Mutating a minibinder against an archaeal Mop domain-containing protein

The target was a Mop domain-containing protein from Archaea: MTVNLEGKTIELEQERFELLENINRASSISSACLHMGISYRTAVNWLKDIERKAGGKPVQSIRGGRNKGLTLLTELGHKLLEAYYSAQSIHRPGFIKSFIELRLSARNILTGHVKHVTEGDVISMVSVDLDGHQEVKSIITTDSLKRLKISPGDPVFIILKATETLLMKR

The starting minibinder was: SEDEEELEAMREVAVFIAKALGYKNYTVDKSLDENSKTVIVEDDDGSTVVTLSQQHGSSEIILIVFQ

The predicted pose of the binder on its target:
Amino acid sequence: MTVNLEGKTIELEQERFELLENINRASSISSACLHMGISYRTAVNWLKDIERKAGGKPVQSIRGGRNKGLTLLTELGHKLLEAYYSAQSIHRPGFIKSFIELRLSARNILTGHVKHVTEGDVISMVSVDLDGHQEVKSIITTDSLKRLKISPGDPVFIILKATETLLMKR
Amino acid sequence: SEDEEELEAMREVAVFIAKALGYKNYTVDKSLDENSKTVIVEDDDGSTVVTLSQQHGSSEIILIVFQ
């Protein structure tokens, strides 16, 4: 598989990109290996292959405060995944959600349709009926509402960053 | 700024979606106002293809794909 990264053409097997994807999700090489059904030695060899071909380390280790380290993607590793999703978009339409999650740093992509629009002078509220029979309300400027032509019945995605959600135990 | 970086990310998502839908000719309008960020992609007939919007200070991005 061939991707372009900052004007350089890089050829890597698809499994190399899948390894980066699984490391990004799990923050752990061992957990990525378990998910993919490969040995740790194989993953280390694939990471070395990525480094050799891309010209830099795709991952970095961060020390945990108690024997638990994290493995995160480097900036290069993130850029490699972005290029992978971009190159695959035509052939794998399901990668749209993965690209949104990576590029917007958003883990929550909710689907629904516009239920109701309450138009104010400056600020409007859009009620969205989510798949799964819950509702979310979003605030938008009335100018944006009109420019975007948001109307009841419109199918929408609500993209929500995980860092901005609050948990309360029931 | 973080708002300009987020707007650029939203533009990239909009272009990615337009390409994934098979559009070869489209225009992109991005706007950073005092209250919001918006991206609008239109085809060569002027029809809306995809929009993204986010109010400043909000964790929500509204994405609409017109099919």
């Amino acid at each position: 598989m061939t991707v372009n990264l900052e004007g350089k053409t890089i050829e890597l097997e698809q499994e190399r990109f899948e390894l980066l994807e699984n490391i990004n999700r799990a923050s752990s090489i061992s957990s990525a290996c378990l998910h993919m059904g490969i040995s740790y030695r194989t993953a280390v060899n694939w990471l070395k292959d990525i480094e050799r071909k891309a010209g830099g380390k795709p991952v970095q280790s961060i020390r945990g405060g108690r024997n638990k380290g994290l493995t995160l993607l480097t900036e290069l590793g993130h850029k490699l995944l972005e290029a992978y999703y971009s190159a695959q978009s035509i052939h794998r339409p399901g990668f749209i959600k993965s690209f949104i999650e990576l590029r917007l740093s958003a883990r929550n992509i909710l689907t629904g349709h516009v239920k109701h629009v309450t138009e104010g002078d400056v600020i409007s509220m859009v009620s969205v009926d989510l798949d799964g029979h819950q509702e979310v309300k979003s605030i938008i400027t009335t100018d944006s509402l009109k420019r975007l032509k948001i109307s009841p019945g419109d199918p929408v995605f609500i993209i929500l960053k995980a860092t901005e959600t609050l948990l309360m135990k029931r | 700024s973080e708002d300009e970086e987020e707007l650029e990310a939203m533009r990239e998502v909009a272009v990615f979606i337009a390409k994934a839908l098979g559009y070869k000719n489209y225009t992109v309008d991005k706007s950073l106002d005092e209250n919001s960020k918006t991206v609008i992609v239109e085809d060569d007939d002027g029809s809306t293809v995809v929009t993204l919007s986010q109010q400043h200070g909000s964790s929500e991005i509204i994405l609409i794909v017109f099919q």

All structures and effects on binding described here came from calculation rather than experiment.

The first mutant, Ala20→Ser/Phe66→Tyr, was predicted to be neutral. In the binder's helix, Ser20 kept alanine's contact with target Ile96 and added a hydrogen bond to His91. On the binder's fourth strand, Phe66 had only grazed target Leu148, whereas tyrosine hydrogen-bonded to its backbone. New hydrogen bonds often just replace bonds to water, which may explain the lack of benefit. The starting design was retained.

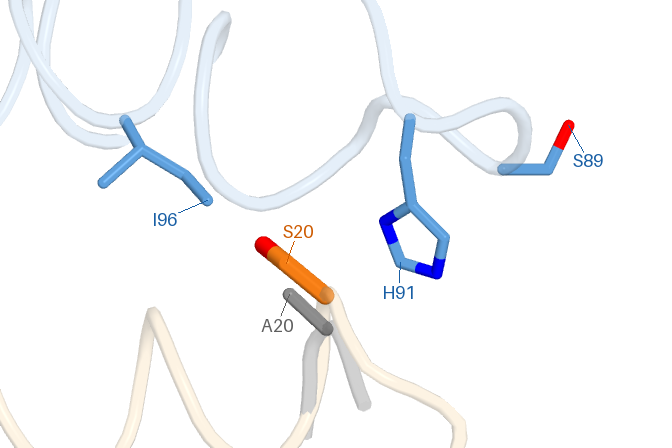
Ala20→Ser is shown near target Ser89, His91 and Ile96, with the old side chain gray, the new one orange and target residues blue. Each close-up shows one of several predicted models, with close polar atoms joined by dashes; some don't hold up in repeat predictions, and the text doesn't count them.

Glu12→Asp/Ala20→Ser/Ser31→Arg increased predicted affinity. The shorter Asp12, in the helix, preserved the salt bridge to target Arg103, and Ser20 still lay against Ile96. On the first strand, Arg31 reached target Arg147, which serine had scarcely met, adding packing but bringing positive charges together. These contacts did not single out a cause. This mutant became the best design so far.

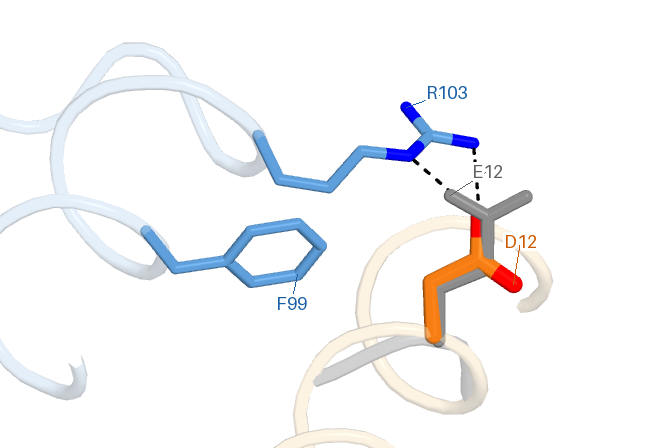
Glu12→Asp is shown with target Phe99 and Arg103.

Ala9→Leu/Ile64→Asp brought a large predicted loss, with no reliable model of the complex. Ala9 had rested against target Arg103, and Ile64, on the fourth strand, against Ile150 and Val156. Leucine may have crowded the helix, or aspartate may have put a charge on a hydrophobic patch. Both were discarded.

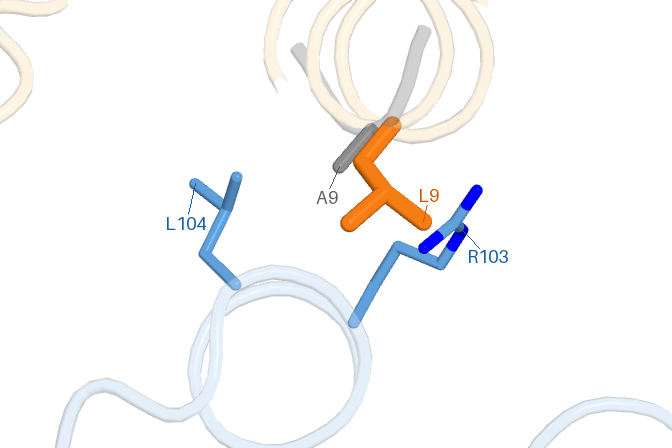
Ala9→Leu is overlaid on the earlier design's pose beside target Arg103 and Leu104.

The helix mutations Glu8→Gln/Val13→Tyr were predicted to be strongly deleterious and left the binding mode uncertain. Glu8 had been peripheral, just brushing target Arg103, but Val13 had nestled among Phe99, Ile100, Arg103 and Leu104. An aromatic ring in this enclosed position was the likelier problem.

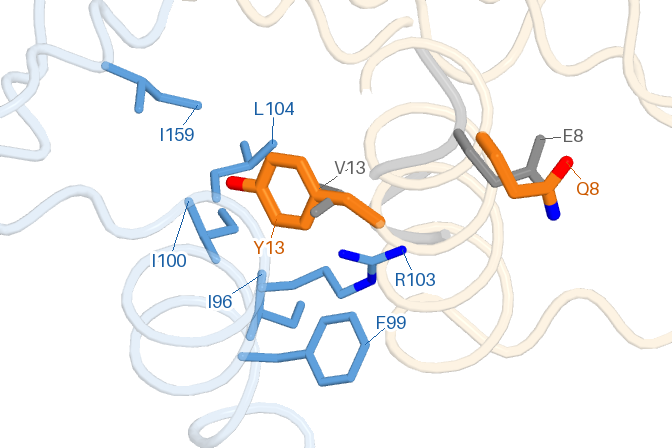
Val13→Tyr and Glu8→Gln are overlaid on the earlier pose, with target residues including Phe99, Ile100, Arg103 and Leu104.

With Asp12→Glu/Val13→Leu/Ser20→Phe, predicted affinity fell sharply, and no dependable complex emerged. Glu12 had bridged to target Arg103 in the starting design, so it was unlikely to have abolished docking. More probably, leucine overfilled the space around Val13, or phenylalanine could not fit where serine had met target Ile96.

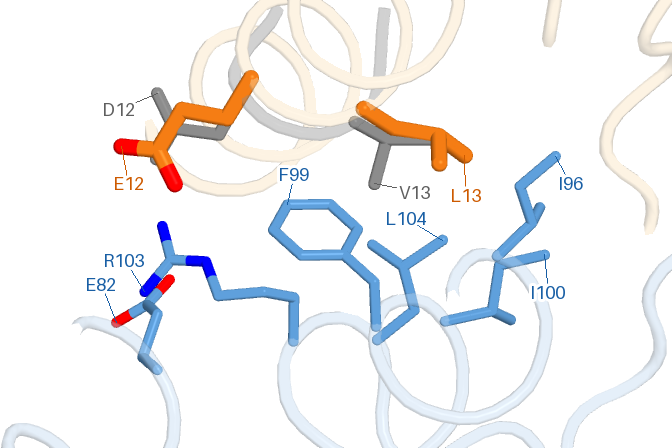
Val13→Leu and Asp12→Glu are shown with target residues including Phe99, Ile100, Arg103 and Leu104.

Asp12→Glu/Gln55→Glu weakened the modelled interaction. Glu12 kept the salt bridge to target Arg103 but no longer packed against it. On the third strand, Glu55 preserved glutamine's contact with target Ile140 and its hydrogen bond to the Thr141 backbone, but lost Ile139. Looser packing or a charge beside these isoleucines could have been responsible, and neither mutation was kept.

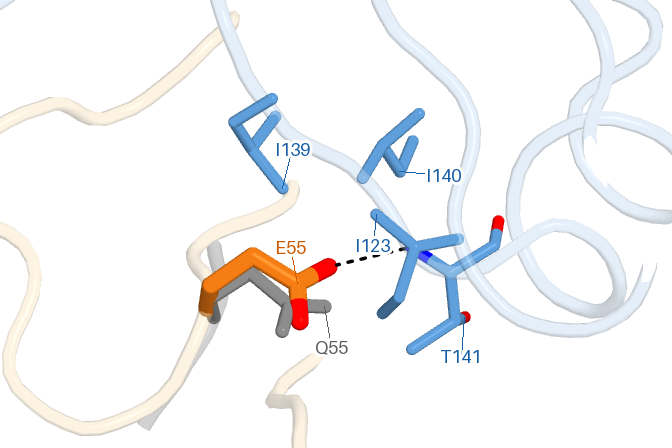
Gln55→Glu is shown near target Ile139, Ile140 and Thr141.

For Ser20→Tyr/Ile62→Ala/Ile64→Asp, the predicted loss was large and the complex could not be modelled with confidence. The mutant put a bulky ring where serine had met target Ile96, trimmed a fourth-strand side chain that had covered Ser138, and introduced a charge where isoleucine had met Ile150 and Val156. Any of these might have been damaging.

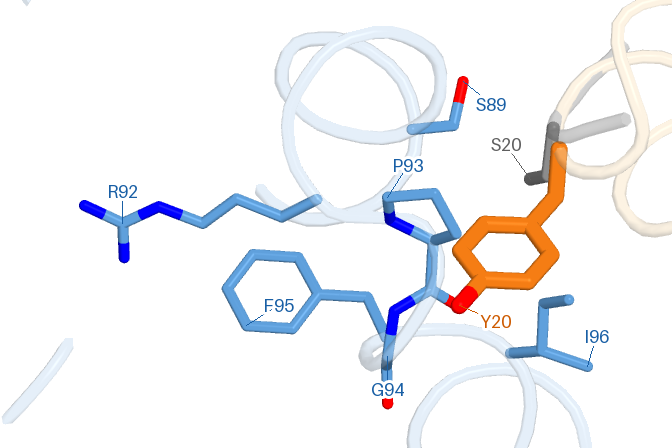
Ser20→Tyr is overlaid on the earlier pose near target Pro93, Phe95 and Ile96.

Glu6→Phe/Ala9→Arg/Asp12→Gly decreased predicted affinity. Phe6 found target Leu104, and Arg9 added backbone hydrogen bonding with Arg103. However, the salt bridges from Glu6 to target Lys161 and from Asp12 to Arg103 both disappeared. The new contacts apparently could not make up for removing acids opposite a basic surface, and glycine may also have destabilized the helix.

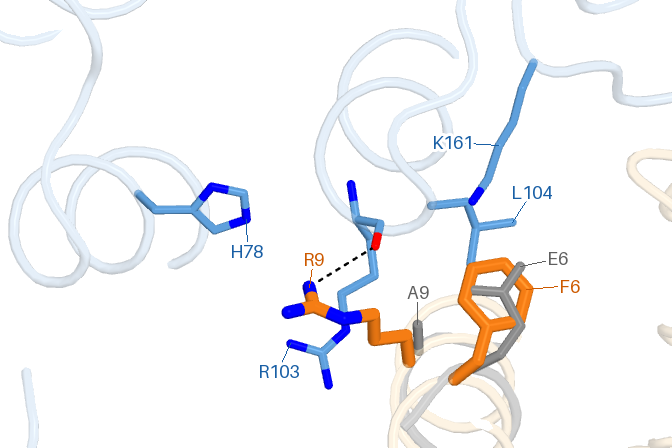
Ala9→Arg and Glu6→Phe are shown with target Arg103, Leu104 and Lys161.

Glu60→Gln/Ile64→Val left the modelled interaction essentially unchanged. In the loop before the fourth strand, Gln60 reproduced glutamate's hydrogen bond to target Ser138 and its packing against Ser138 and Ile158, suggesting that the charge was dispensable. The smaller Val64 held on to target Val156 but lost Ile150. The pair was not adopted.

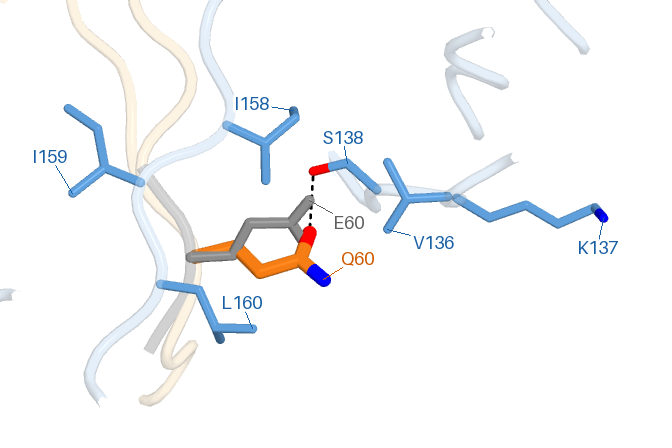
Glu60→Gln is shown with target Lys137, Ser138 and Ile158.

Ile17→Val/Glu60→Gln gave a predicted gain. Val17, in the helix, still met target Ile96, and nearby contacts shifted: binder Asp12 reached Phe99, while binder Phe16 exchanged Ser86 for Ile90 and His91. Gln60 kept its contacts and added a hydrogen bond to the backbone of target Lys137, plausibly because an amide can donate one where a carboxylate cannot. Since Gln60 had also been in a neutral mutant, it could not take sole credit. Both mutations entered the best design so far.

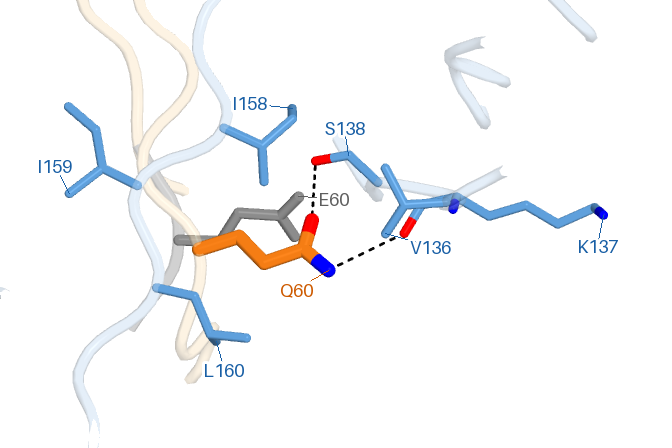
Glu60→Gln is shown beside target Lys137, Ser138, Ile158 and Leu160.

The modelled interaction grew stronger with Ser53→Ile/Phe66→Tyr. On the third strand, serine had made only glancing contact with target Leu148, whereas isoleucine packed against it. Tyr66 improved on phenylalanine's light touch by packing against the same leucine and hydrogen-bonding to its backbone. Fuller burial of Leu148 probably helped, although Tyr66 had brought no net benefit alongside Ser20. This became the best design so far.

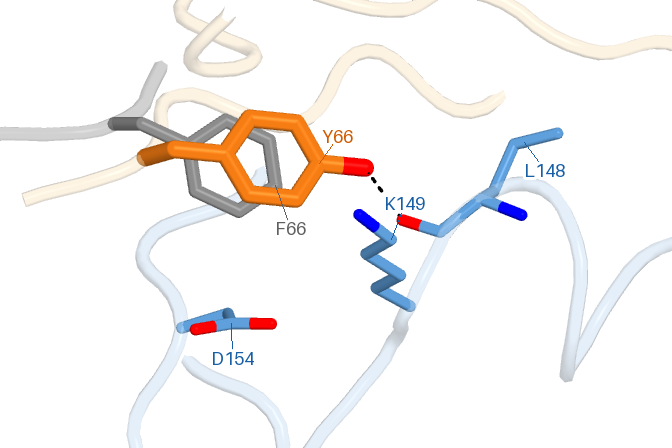
Phe66→Tyr is shown with target Leu148, Lys149 and Asp154.

Asp12→Glu/Gln55→Arg was predicted to be deleterious. Glu12 maintained the bridge to target Arg103 but lost Phe99. Arg55 added target Ile139 to glutamine's contact with Ile140; elsewhere, binder Asp33 gained a salt bridge to Arg147 and binder Asn35 lost Thr141. A charge at position 55 may again have been unwelcome, but both such mutants also carried Glu12, so the effects could not be separated.

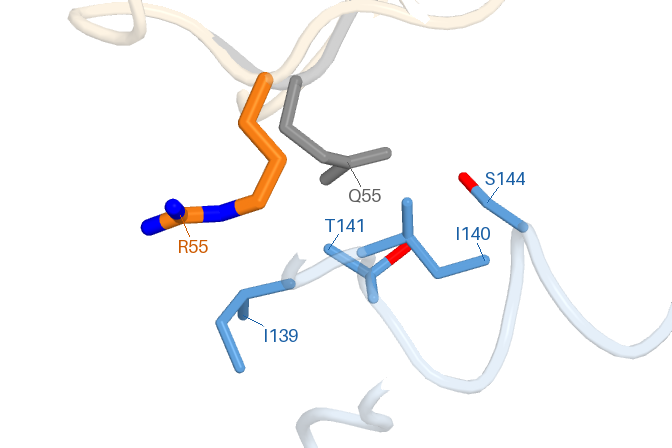
Gln55→Arg is shown near target Ile139, Ile140, Thr141 and Ser144.

Predicted affinity decreased with Glu6→Asp/Phe16→Leu. Asp6 lost the salt bridge to target Lys161, presumably for lack of reach. In the binder's helix, Phe16 had spanned target Tyr85, Phe95, Ile96 and Phe99; leucine retained only Phe99 of these and otherwise met Ser86 and Ser89. This largely aromatic patch seemed better matched by a ring, and the mutant was set aside.

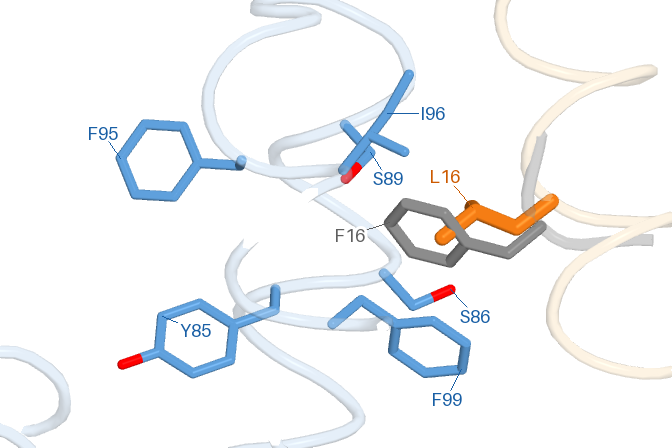
Phe16→Leu is shown with target residues including Tyr85, Phe95, Ile96 and Phe99.

Arg31→Ser/Tyr66→Lys made no appreciable difference to predicted affinity. Ser31 gave up both the packing and the like-charge encounter with target Arg147. Lys66 traded tyrosine's contacts with target Leu148 for a hydrogen bond to the Lys149 backbone and a salt bridge to Asp154. These exchanges may have balanced out. Arg31 and Tyr66 stayed.

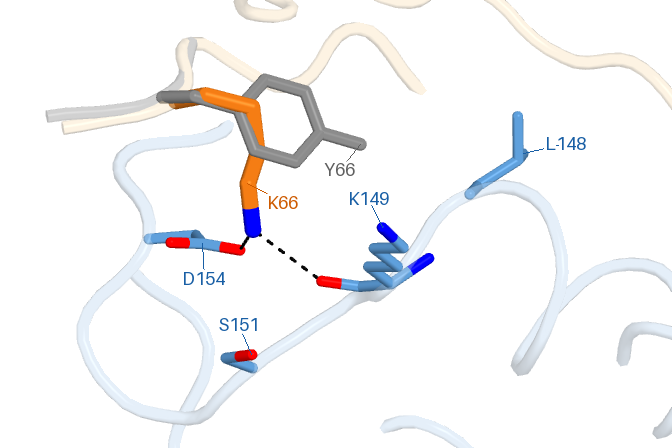
Tyr66→Lys is shown with target Leu148, Lys149 and Asp154.

A large predicted loss followed Asp12→Asn/Arg31→Ile/Gln60→Trp, for which no credible binding mode was found. Asparagine removed the charge that had paired with target Arg103, and isoleucine replaced the side chain beside Arg147. Tryptophan displaced a glutamine that had hydrogen-bonded to target Lys137 and Ser138. Because other replacements at 12 and 31 had still docked, the bulk of Trp60 was the leading suspect.

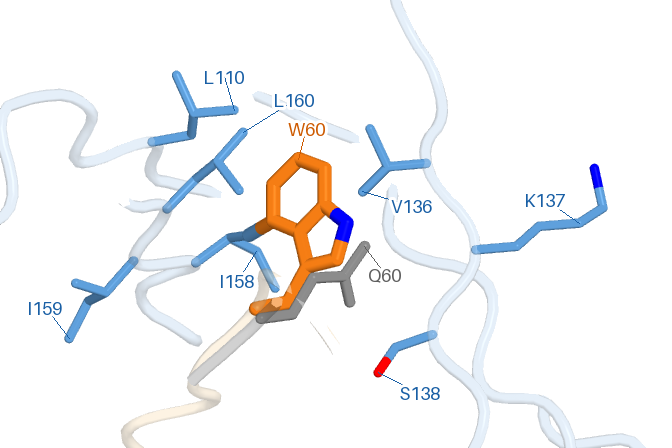
Gln60→Trp is shown with target residues including Lys137, Ser138, Ile158 and Leu160.

Ala9→Tyr/Ile40→Arg greatly weakened the modelled interaction and yielded no trustworthy complex. Ala9 had sat against target Arg103, and Ile40, on the second strand, against Arg147 and Leu148. Arg40 would have set a positive charge beside an arginine and a hydrophobic residue. Tyr9 may also have fitted poorly, although size alone was no full explanation, since the mutant carrying flexible Arg9 had docked.

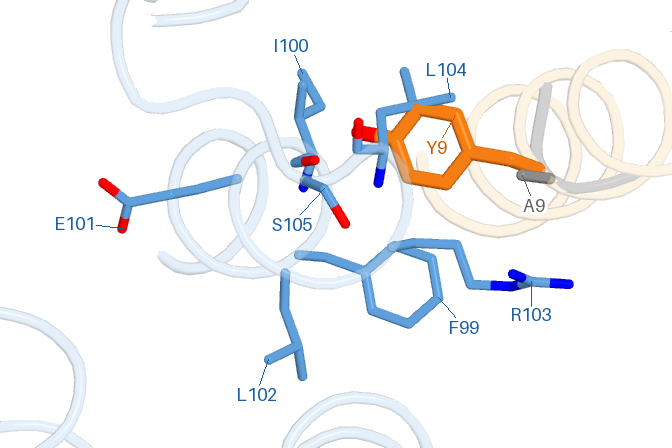
Ala9→Tyr is overlaid on the earlier pose near target Ile100, Arg103 and Leu104.

Glu8→Lys/Leu63→His caused a steep decrease in predicted affinity. Lys8 remained at the fringe, near target Arg103. Leu63 had joined the binder's fourth strand to target Phe157 through both backbone hydrogen bonding and side-chain packing. Histidine lost both and met Ser138 instead, and contacts made by binder Ser59 and Gln60 also lapsed. The polar ring most likely disturbed the pairing of the strands.

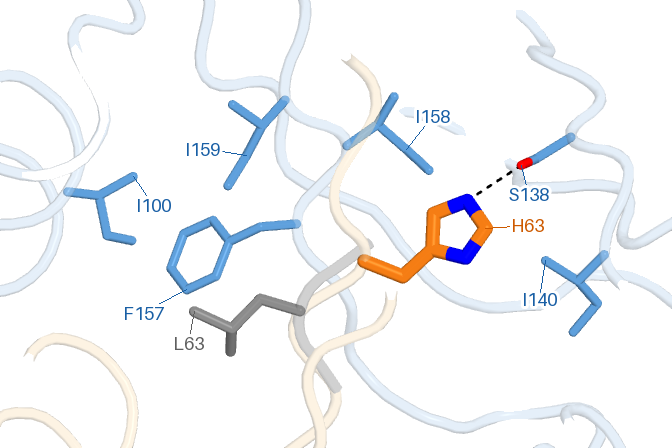
Leu63→His is shown with target Ser138, Phe157 and Ile159.

Lys19→Arg/Ile40→Asn was predicted to be highly deleterious. In the helix, Lys19 had lacked a stable partner, and arginine only skimmed target Ser86. Asn40 still met target Leu148 but lost Arg147, while binder Tyr66 stopped packing against Leu148. The polar asparagine probably undermined the hydrophobic cluster around that leucine.

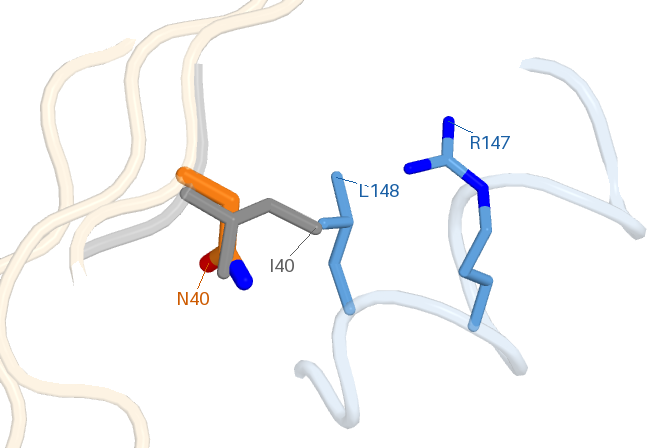
Ile40→Asn is shown with target Arg147 and Leu148.

Met10→Glu/Arg31→His was predicted to be about neutral. Like methionine, Glu10 in the helix hardly reached target Leu104. His31 eased the like-charge encounter with target Arg147 but gave up the packing. Binder Glu6 also lost its bridge to Lys161, and binder Ile61 its contact with Leu104; the contacts did not reveal why this cost so little. Neither mutation was retained.

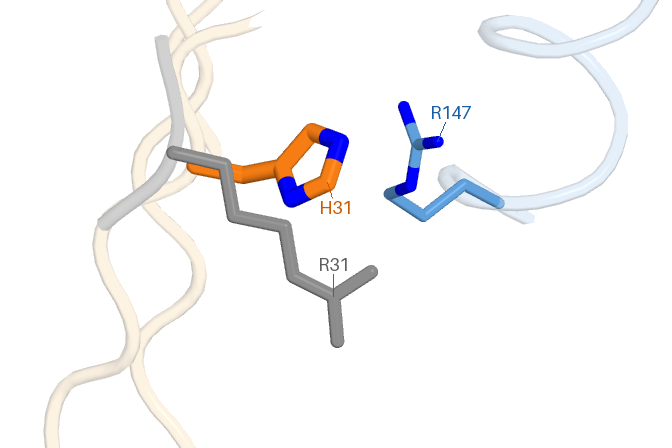
Arg31→His is shown beside target Arg147.

The best design overall carried Glu12→Asp/Ile17→Val/Ala20→Ser/Ser31→Arg/Ser53→Ile/Glu60→Gln/Phe66→Tyr. Its interface was modelled with confidence, and its predicted affinity was far higher than at the start. Its sequence was: SEDEEELEAMRDVAVFVAKSLGYKNYTVDKRLDENSKTVIVEDDDGSTVVTLIQQHGSSQIILIVYQ

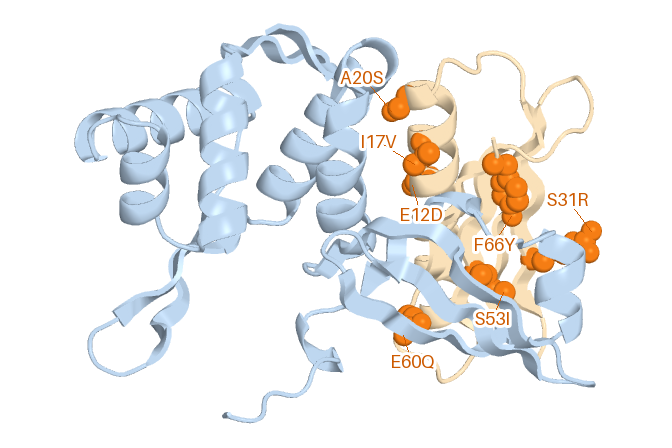
The final complex is shown with the target pale blue, the binder pale orange and side chains that differ from the start as orange spheres.

Although every mutant combined several mutations, the predictions favored a consistent pattern. In the binder's helix, they favored valine at 13 against target Phe99, Ile100 and Leu104, an aromatic ring at 16 against Tyr85, Phe95 and Phe99, and compact residues at 9, 17 and 20. Acidic Asp12 and Glu6 complemented target Arg103 and Lys161.

In the binder's sheet, they favored hydrophobic Ile61, Leu63 and Ile64 on a strand paired with the target's Pro155–Ile159 segment, preceded by a hydrogen-bonding glutamine at 60. Ile40 and Ile53 covered target Leu148, with Tyr66 alongside, while positions 10, 31 and 66 appeared tolerant of change. The predictions argued against enlarging residue 13, placing aromatic rings at 9, 20 or 60, removing the helix's acidic partners for Arg103 and Lys161, possibly charging position 55, and putting polar or charged side chains at 40, 63 or 64.